# Tuning an antibody Fv against Salmonella YaaI

The target is YaaI, a UPF0412 family protein from Salmonella typhimurium. The site considered here spans several strands and neighboring loops, mixing hydrophobic, polar and basic side chains.

Target sequence: NDHKILGVIAMPRNETNDLTLKIPVCRIVKRIQLTADHGDIELSGASVYFKTARSASQSLNVPSSIKEGQTTGWININSDNDNKRCVSKITFSGHTVNSSDMARLKVIGDD

Starting heavy and light variable domains: VH: EVQLVQSGAEVKKPGASVKVSCKASGYTSTLYVMHWVRQAPGQGLEWIGGIIAIFGEPFYRRKFQGRVTMTADTSTSTVYMELSSLRSEDTAVYYCARAKDQASWYFEYWGQGTLVTVSS VL: DVQVTQSPSSLSASVGDRVTITCRSSQSLEDSGGDNYLSWYLHKPGKAPQLLIYEASNRASGVPDRFSGSGSGTDFTLTISSLQPEDFATYYCQQDYDFPWTFGQGTKVEIK

Structure prediction before any mutation:
Amino acid sequence: NDHKILGVIAMPRNETNDLTLKIPVCRIVKRIQLTADHGDIELSGASVYFKTARSASQSLNVPSSIKEGQTTGWININSDNDNKRCVSKITFSGHTVNSSDMARLKVIGDD
Amino acid sequence: EVQLVQSGAEVKKPGASVKVSCKASGYTSTLYVMHWVRQAPGQGLEWIGGIIAIFGEPFYRRKFQGRVTMTADTSTSTVYMELSSLRSEDTAVYYCARAKDQASWYFEYWGQGTLVTVSS
Amino acid sequence: DVQVTQSPSSLSASVGDRVTITCRSSQSLEDSGGDNYLSWYLHKPGKAPQLLIYEASNRASGVPDRFSGSGSGTDFTLTISSLQPEDFATYYCQQDYDFPWTFGQGTKVEIK
Repeated sequence: NDHKILGVIAMPRNETNDLTLKIPVCRIVKRIQLTADHGDIELSGASVYFKTARSASQSLNVPSSIKEGQTTGWININSDNDNKRCVSKITFSGHTVNSSDMARLKVIGDD
Repeated sequence: EVQLVQSGAEVKKPGASVKVSCKASGYTSTLYVMHWVRQAPGQGLEWIGGIIAIFGEPFYRRKFQGRVTMTADTSTSTVYMELSSLRSEDTAVYYCARAKDQASWYFEYWGQGTLVTVSS
Repeated sequence: DVQVTQSPSSLSASVGDRVTITCRSSQSLEDSGGDNYLSWYLHKPGKAPQLLIYEASNRASGVPDRFSGSGSGTDFTLTISSLQPEDFATYYCQQDYDFPWTFGQGTKVEIK
């Protein structure tokens, strides 16, 4: 398995929209997993954006809750069958639950 | 509010190494990527590399690959940049810098700068 | 690598003048969401660079209203609507669209 950490997002305790993880190189990301650390995370949405202005951004089907220490199942990035697109950024909306600090949303990619 | 405090000026001979520190303070100080940017006398700004401090994962501009090492000590909220095989053209002010948020690559917070002078 | 090129390389202006500096990218810096990955900095000798504008048009915290950014795609402009004595500095644009991050060569603004 060649899984890569794409980044980490500190989740505020108040609901916050469009917390952004930029992807620094042109990378075809087929799917992602999310892990919560230092607290529980509630997500209200996520979207993926691409490096071409002609591609529409897309909603990601993320779970509404991730408990500390849990990793989600794979969440597919929408790609037409043989068309793979470079991801420019992924945004998340949500907040930290059950912690006095900000939980960390670790984003793991598979290409 | 984030503050970045760097170690003091250094004078080195060609062929030596230098290690510059950058101590961060403030909210979520180790969750973000710390970057290093330098400016040689009479030149513009040049990005060197960065490190995802919480994971200890560095990434370097190709020009510096093999000569630079970035490390992080999350217990002291300190990031280090070591540049080896120094040459006179490495004389510069070295800055640590980080973005406003955890995944942006523009730099809102900067250290005060560390002058590194390489002379024989 | 993505290259960004500034124009002019230097200029002289009087207090109160409107100053424009352009930055042109070798490729589009705009993503599918319409965000443009271009920032502007002010840099004075002996001081750290100061972020002025991020994502083409957003002023950083504490930056005076006389500074504004505009543009999209490959062409971007920094405007100082009424130049003040403290605005004497070198200005840099920077792209954060693709690795490695690159800066323009700088524009030195001198007060007459």

Structures and binding outcomes alike are computed, and none has been checked by experiment. Binder residues are labeled heavy or light, and numbering runs sequentially along each chain instead of following an antibody scheme.

## Light D35W

This swap puts a bulky indole in place of a CDR-L1 carboxylate. The starting design cannot be placed reliably on the target, so the aspartate's partners are unknown. The modeled interface is probably less stable afterward. The mutant has no dependable pose to explain why, and it is dropped.

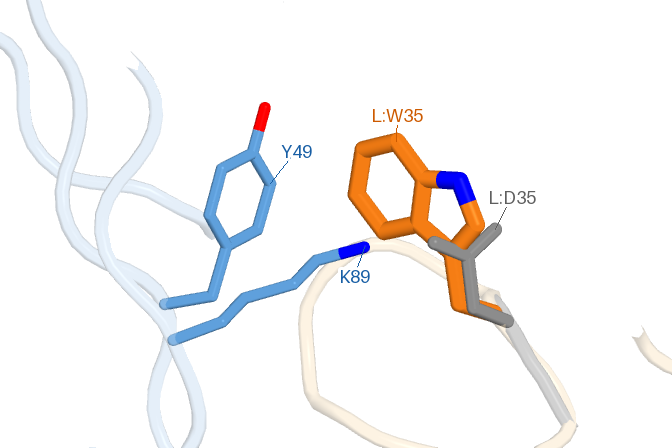
Light D35W near target Y49 and K89, with the old side chain gray, the new one orange and target residues blue. Here and below, any dashes link polar atoms that lie close in one sampled model; the discussion ignores those that don't recur across predictions.

## Heavy Y27A and light S32H

CDR-H1 loses an aromatic ring while CDR-L1 gains an imidazole, both at positions with unknown contacts. Against the starting design, the pair likely loses on predicted binding. The pose remains uncertain, and neither swap can be blamed individually.

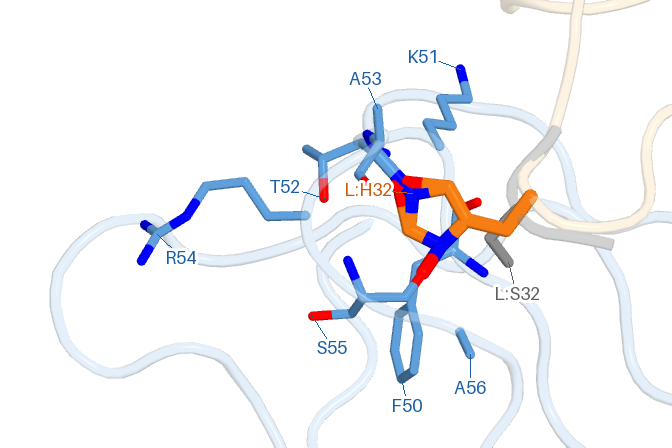
Light S32H beside the target stretch from F50 to A56.

## Heavy F55I

A CDR-H2 phenylalanine with no established partners becomes a smaller, branched hydrophobe. As far as computed binding goes, the swap is roughly neutral. No clear pose emerges, and the starting design stays.

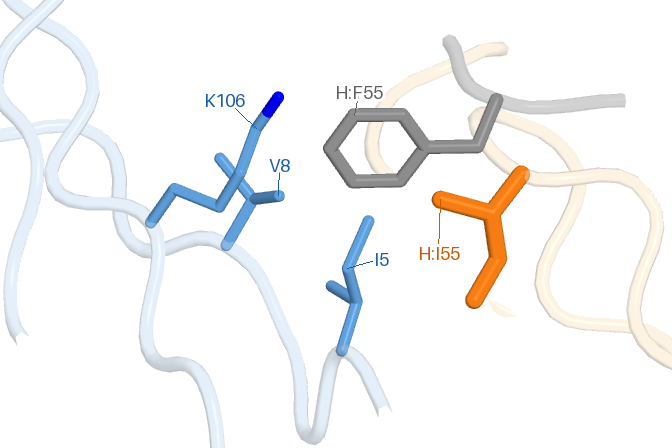
Heavy F55I with target I5, V8 and K106.

## Light E30Y

Tyrosine replaces a CDR-L1 glutamate whose contacts are also unknown. The mutation is predicted to leave affinity about unchanged. Trading this charge for a ring does not settle the pose, and the swap is not kept.

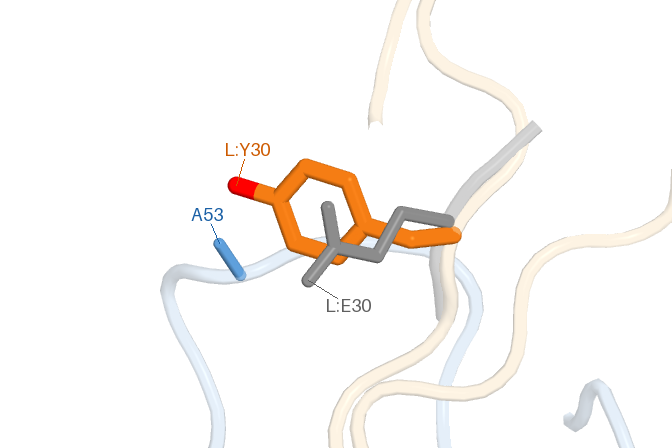
Light E30Y next to target A53.

## Light D31S

Another CDR-L1 acid without assignable partners becomes a small, neutral serine. The modeled interface is probably less stable. The charge may matter near a lysine-rich site, but no reliable contacts support that guess. The starting design remains the best so far.

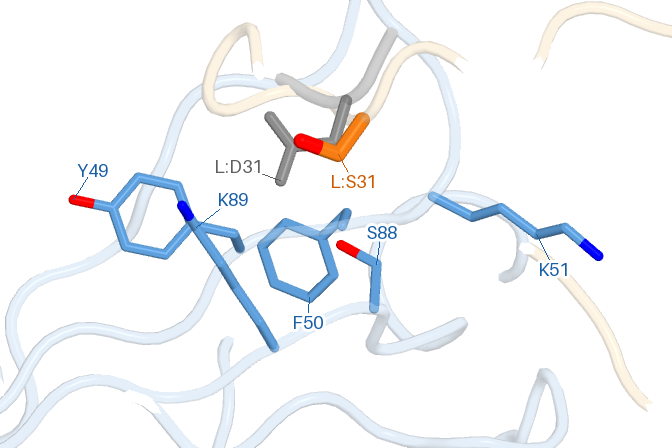
Light D31S among target Y49, F50, K51, S88 and K89.

## Heavy F55I and heavy W105L

The CDR-H2 isoleucine returns, joined by leucine in place of a CDR-H3 tryptophan. Neither old ring has known contacts. Against the starting design, this mutant wins on predicted binding by a wide margin, and both swaps are carried forward.

The Fv now has a well-defined pose. Heavy L105 rests against target K22 and P24, while heavy I55 only grazes target I5. Since heavy F55I alone is neutral, the leucine probably drives the gain, although the two could cooperate. Its aliphatic side chain plausibly suits a proline ring and the hydrocarbon stem of a lysine.

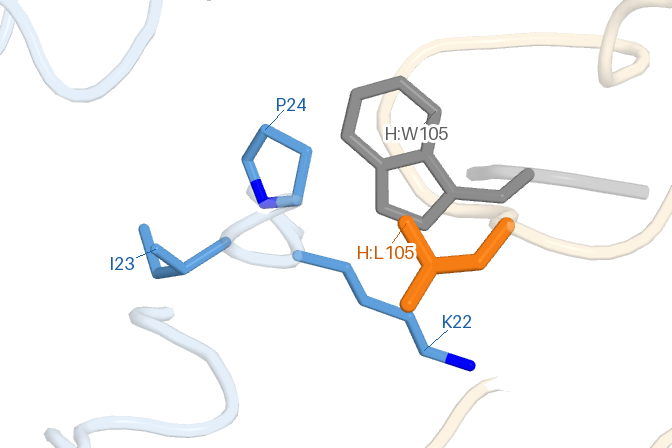
Heavy W105L with target K22, I23 and P24.

## Heavy I54W and heavy L105F

Two aliphatic residues become aromatic: heavy I54 in CDR-H2, which brushes target V8, and heavy L105, which lies on target K22 and P24. For predicted binding, the pair is strongly detrimental and is discarded. The pose becomes uncertain again. Crowding is a reasonable suspicion, but either ring could be responsible.

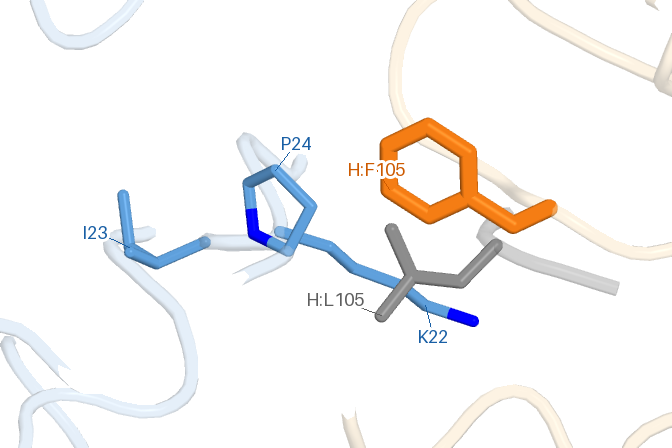
Heavy L105F beside target K22, I23 and P24.

## Light Y37W

Light Y37 in CDR-L1 leans on target K22, and tryptophan enlarges its ring system. The mutation compromises predicted affinity and is dropped.

Light W37 keeps that contact and reaches target S88. Some contacts form elsewhere, but heavy Q102 loses its backbone hydrogen bond with target K22, and heavy A103 and L105 lose packing. The larger ring may shift CDR-H3 out of position.

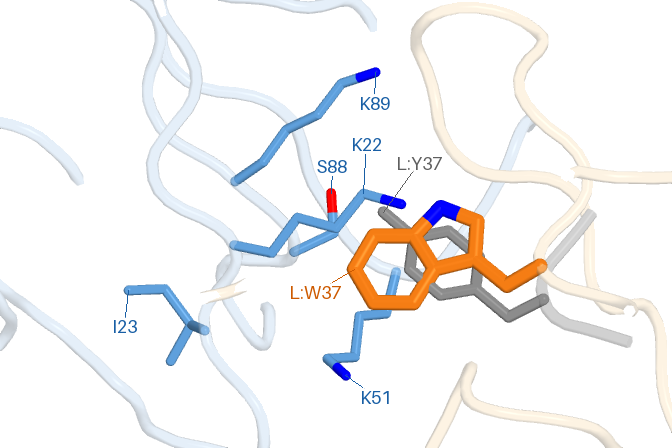
Light Y37W amid target K22, I23, K51, S88 and K89.

## Heavy L105E

Glutamate replaces the leucine covering target K22 and P24. The interface is predicted to be less stable, so leucine stays. Heavy E105 still touches target K22, but forms no salt bridge and gives up target P24. Heavy Q102 again loses its backbone bond. Despite the nearby lysine, this position seems to need nonpolar surface.

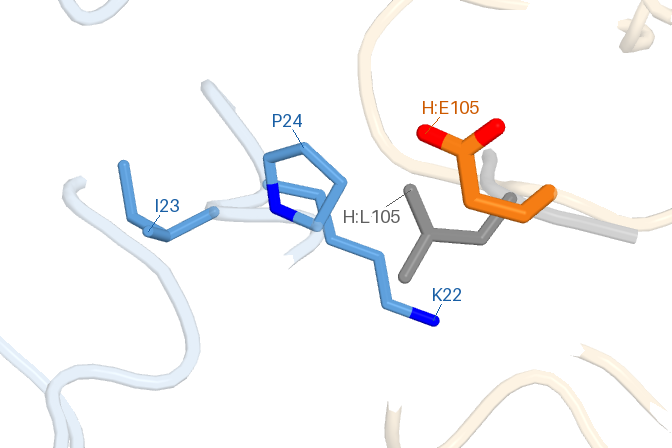
Heavy L105E alongside target K22, I23 and P24.

## Light E30Q

Light E30 skims target T52 and A53, and glutamine removes its charge while preserving its shape. Against the best design so far, the mutant likely ties on predicted binding and is not adopted. Light Q30 makes the same faint contacts. Together with the tyrosine result, this suggests a tolerant position at the rim.

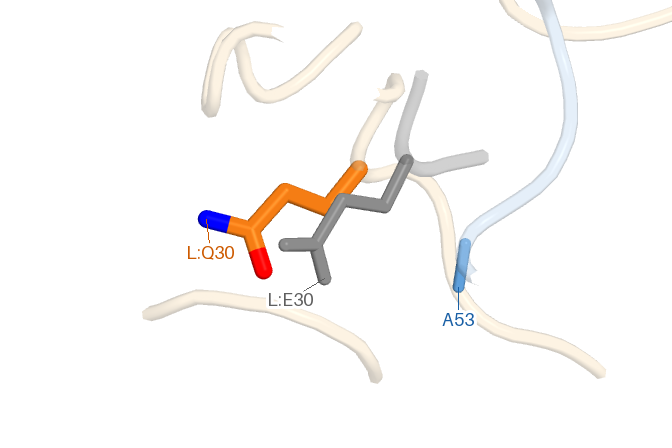
Light E30Q near target A53.

## Light F99V

Light F99 in CDR-L3 sits against target P24 and V25, and valine shortens its reach considerably. As far as computed binding goes, the swap is highly beneficial, giving a new best design so far.

Light V99 only just reaches those residues. However, heavy L31 now meets target I9, heavy I52 meets target P24, and heavy Q102 hydrogen-bonds to the backbone of target V8. Removing the ring may let the heavy chain seat better, so less contact locally can mean a better fit overall.

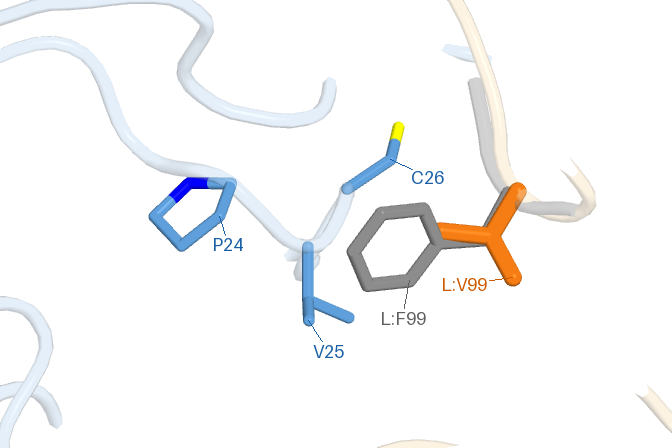
Light F99V with target P24, V25 and C26.

## Heavy L105W

This swap restores the original tryptophan where leucine contacts target K22 and P24. The mutation severely compromises predicted affinity and is rejected.

Heavy W105 touches both residues, and CDR-L1 gains contacts. Yet heavy I52 and F59 lose their hold on target P24 and V25, respectively, and heavy Q102 loses its bond to target V8. The indole plausibly props the heavy chain away. This single swap isolates the value of leucine here.

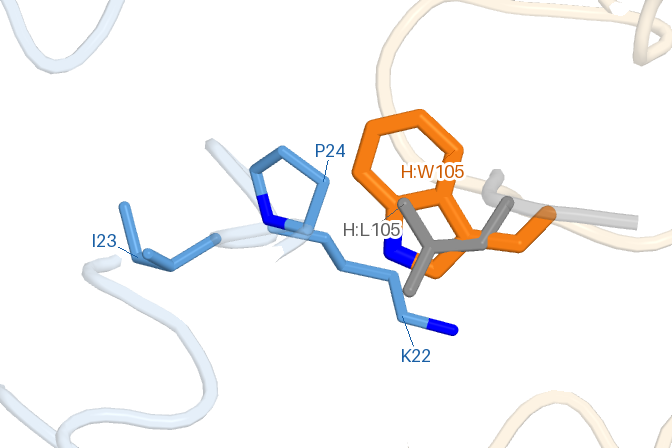
Heavy L105W against target K22, I23 and P24.

## Heavy Q102F

Heavy Q102 in CDR-H3 hydrogen-bonds to the backbone of target V8, lies against target I9 and pairs backbone to backbone with target K22. With phenylalanine there, the modeled interface is less stable, so glutamine stays.

The ring finds target G7 and L21, and the backbone pairing survives, but both original side-chain contacts vanish. Hydrophobic bulk apparently cannot substitute for a well-placed amide.

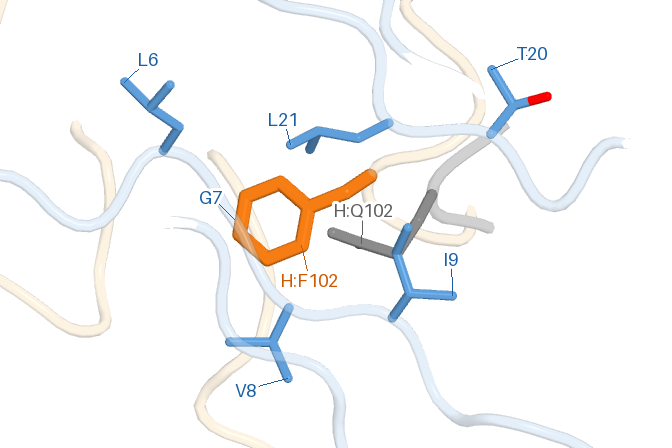
Heavy Q102F among target G7, V8, I9, T20 and L21.

## Light W101Y

Light W101 in CDR-L3 rests on target P24, and tyrosine offers a smaller ring with a hydroxyl. Against the best design so far, the swap wins slightly on predicted binding and is carried forward.

Light Y101 hydrogen-bonds to the backbone of target P24, and light V99 settles onto target V25. The new bond and closer fit probably just outweigh the lost indole packing.

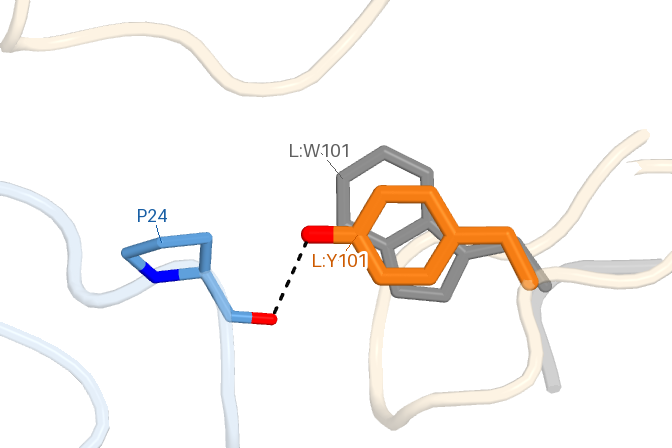
Light W101Y beside target P24.

## Light Y97D

Light Y97 in CDR-L3 lies along target K51 and makes two hydrogen bonds with it. For predicted binding, swapping in aspartate is detrimental, and tyrosine is retained.

Of those contacts, only the bond from the binder's backbone survives, and no salt bridge to the lysine appears. Tyrosine likely works through its reach, covering the lysine's stem while bonding to its backbone.

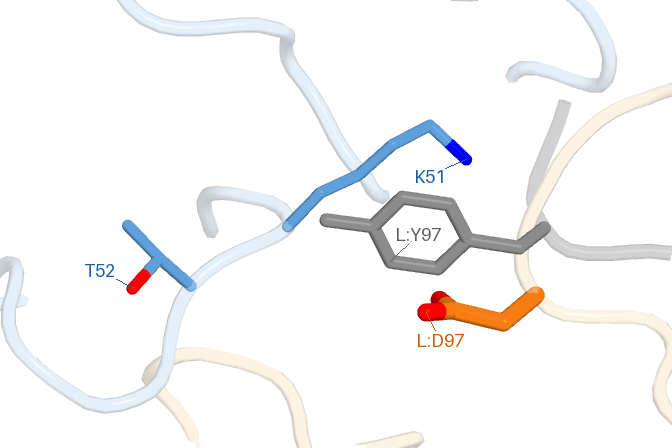
Light Y97D with target K51 and T52.

## Heavy E57D and light Y37D

Aspartate replaces both heavy E57 in CDR-H2, which forms a salt bridge with target R27, and light Y37, which leans on target K22. The pair probably compromises predicted affinity and is not kept.

Light D37 gains salt bridges with target K22 and K51. Meanwhile, the shorter heavy D57 loses its bridge and merely brushes target I5, and light D31 lets go of target S88. The losses may outweigh the new charge pairs, but the two swaps cannot be judged separately.

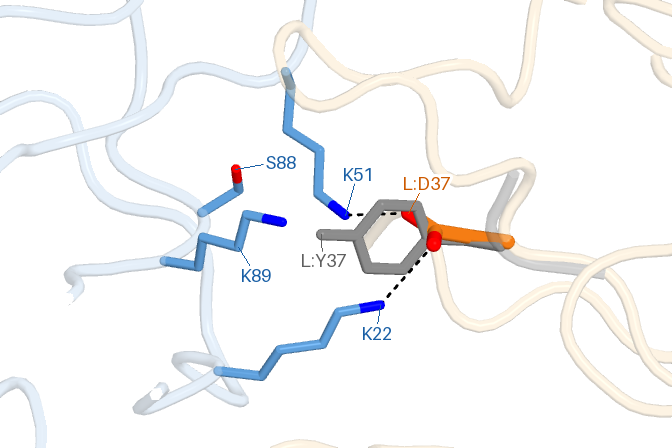
Light Y37D near target K22, K51, S88 and K89.

## Heavy Q102D

A shorter, charged aspartate replaces the glutamine that engages target V8, I9 and K22. The interface is predicted to be less stable, and the swap is dropped.

Heavy D102 keeps the backbone pairing and touches target L21, but loses target V8 and I9. Heavy L31 also loses packing there. Like phenylalanine, aspartate lacks a side-chain hydrogen-bond donor, which may explain both results.

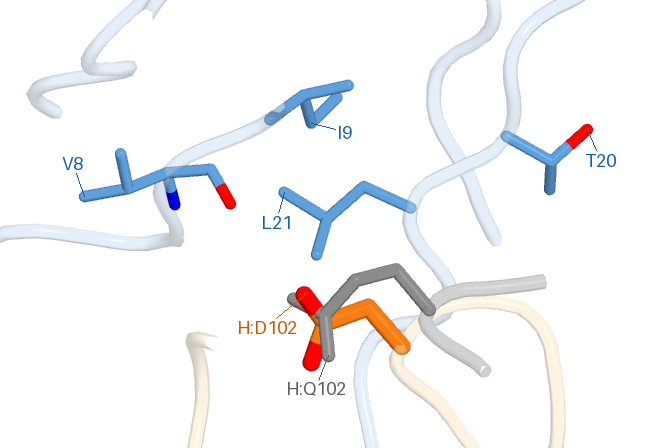
Heavy Q102D with target V8, I9, T20 and L21.

## Light G33Y

Light G33 in CDR-L1 makes only glancing contact with target Y49, and tyrosine adds a large side chain. Against the best design so far, the mutant likely ties on computed binding, so glycine stays.

Light Y33 contacts target Y49, A56 and K89 and hydrogen-bonds to target S88. However, light D31 loses target S88 and heavy L105 loses target P24, so gains and losses seem to cancel.

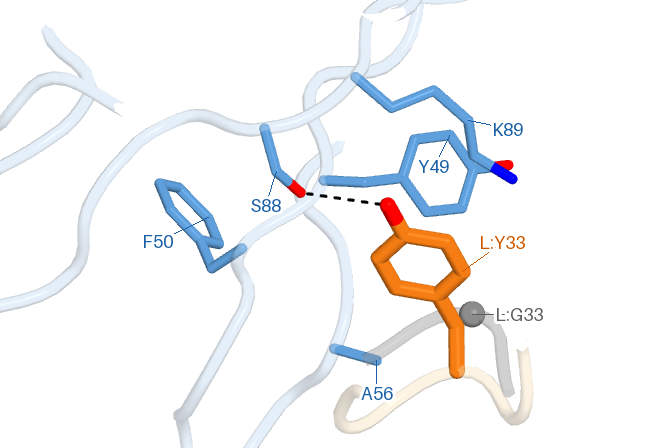
Light G33Y amid target Y49, F50, A56, S88 and K89.

## Heavy L31D

Heavy L31 in CDR-H1 nestles against target V8, I9, A10 and R104. As far as predicted binding goes, replacing it with aspartate is detrimental, and leucine stays. Heavy D31 forms a salt bridge with target R104 but abandons the three hydrophobic residues. One charge pair apparently does not repay that lost packing.

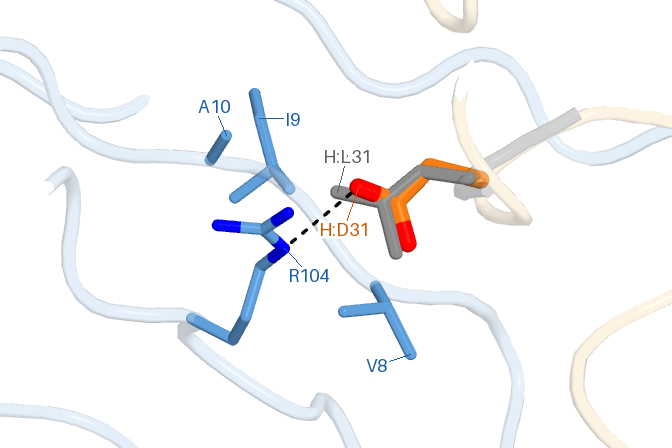
Heavy L31D beside target V8, I9, A10 and R104.

## The resulting design

The best design overall carries heavy F55I and W105L with light F99V and W101Y. It is predicted to bind far better than the start, through a confidently modeled interface.

Final sequences: VH: EVQLVQSGAEVKKPGASVKVSCKASGYTSTLYVMHWVRQAPGQGLEWIGGIIAIIGEPFYRRKFQGRVTMTADTSTSTVYMELSSLRSEDTAVYYCARAKDQASLYFEYWGQGTLVTVSS VL: DVQVTQSPSSLSASVGDRVTITCRSSQSLEDSGGDNYLSWYLHKPGKAPQLLIYEASNRASGVPDRFSGSGSGTDFTLTISSLQPEDFATYYCQQDYDVPYTFGQGTKVEIK

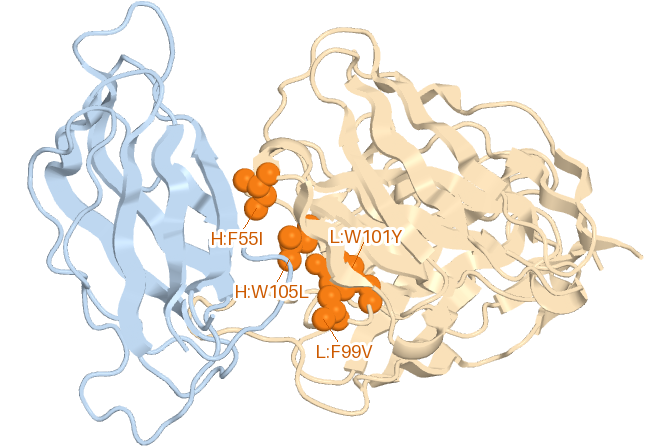
The final complex, with the target pale blue, the binder pale orange and side chains that differ from the start as orange spheres.

## What YaaI wants from a binder

Around target K22, P24 and V25, the predictions favor modest aliphatic side chains: leucine at heavy 105 and valine at light 99. Tyrosine at light 101, bonded to the target backbone, adds a slight advantage. Along target V8 to A10, they favor a hydrophobic leucine at heavy 31 and a hydrogen-bonding glutamine at heavy 102.

Near the target's lysines, the predictions favor tyrosines at light 37 and 97. The final model also pairs light D35 with target K22 and K89, light E55 with target K22, light D31 with target S88, and heavy E57 with target R27. These acids look worth keeping, though the evidence is less direct. Light 30 and 33 tolerate the swaps tried without benefiting.

The predictions argue against tryptophan at heavy 105 or light 37, phenylalanine at light 99, and replacing a well-packed residue with an acid merely because a positive charge is nearby. They favor side chains that let the whole interface seat well, even when those side chains touch less of the target themselves.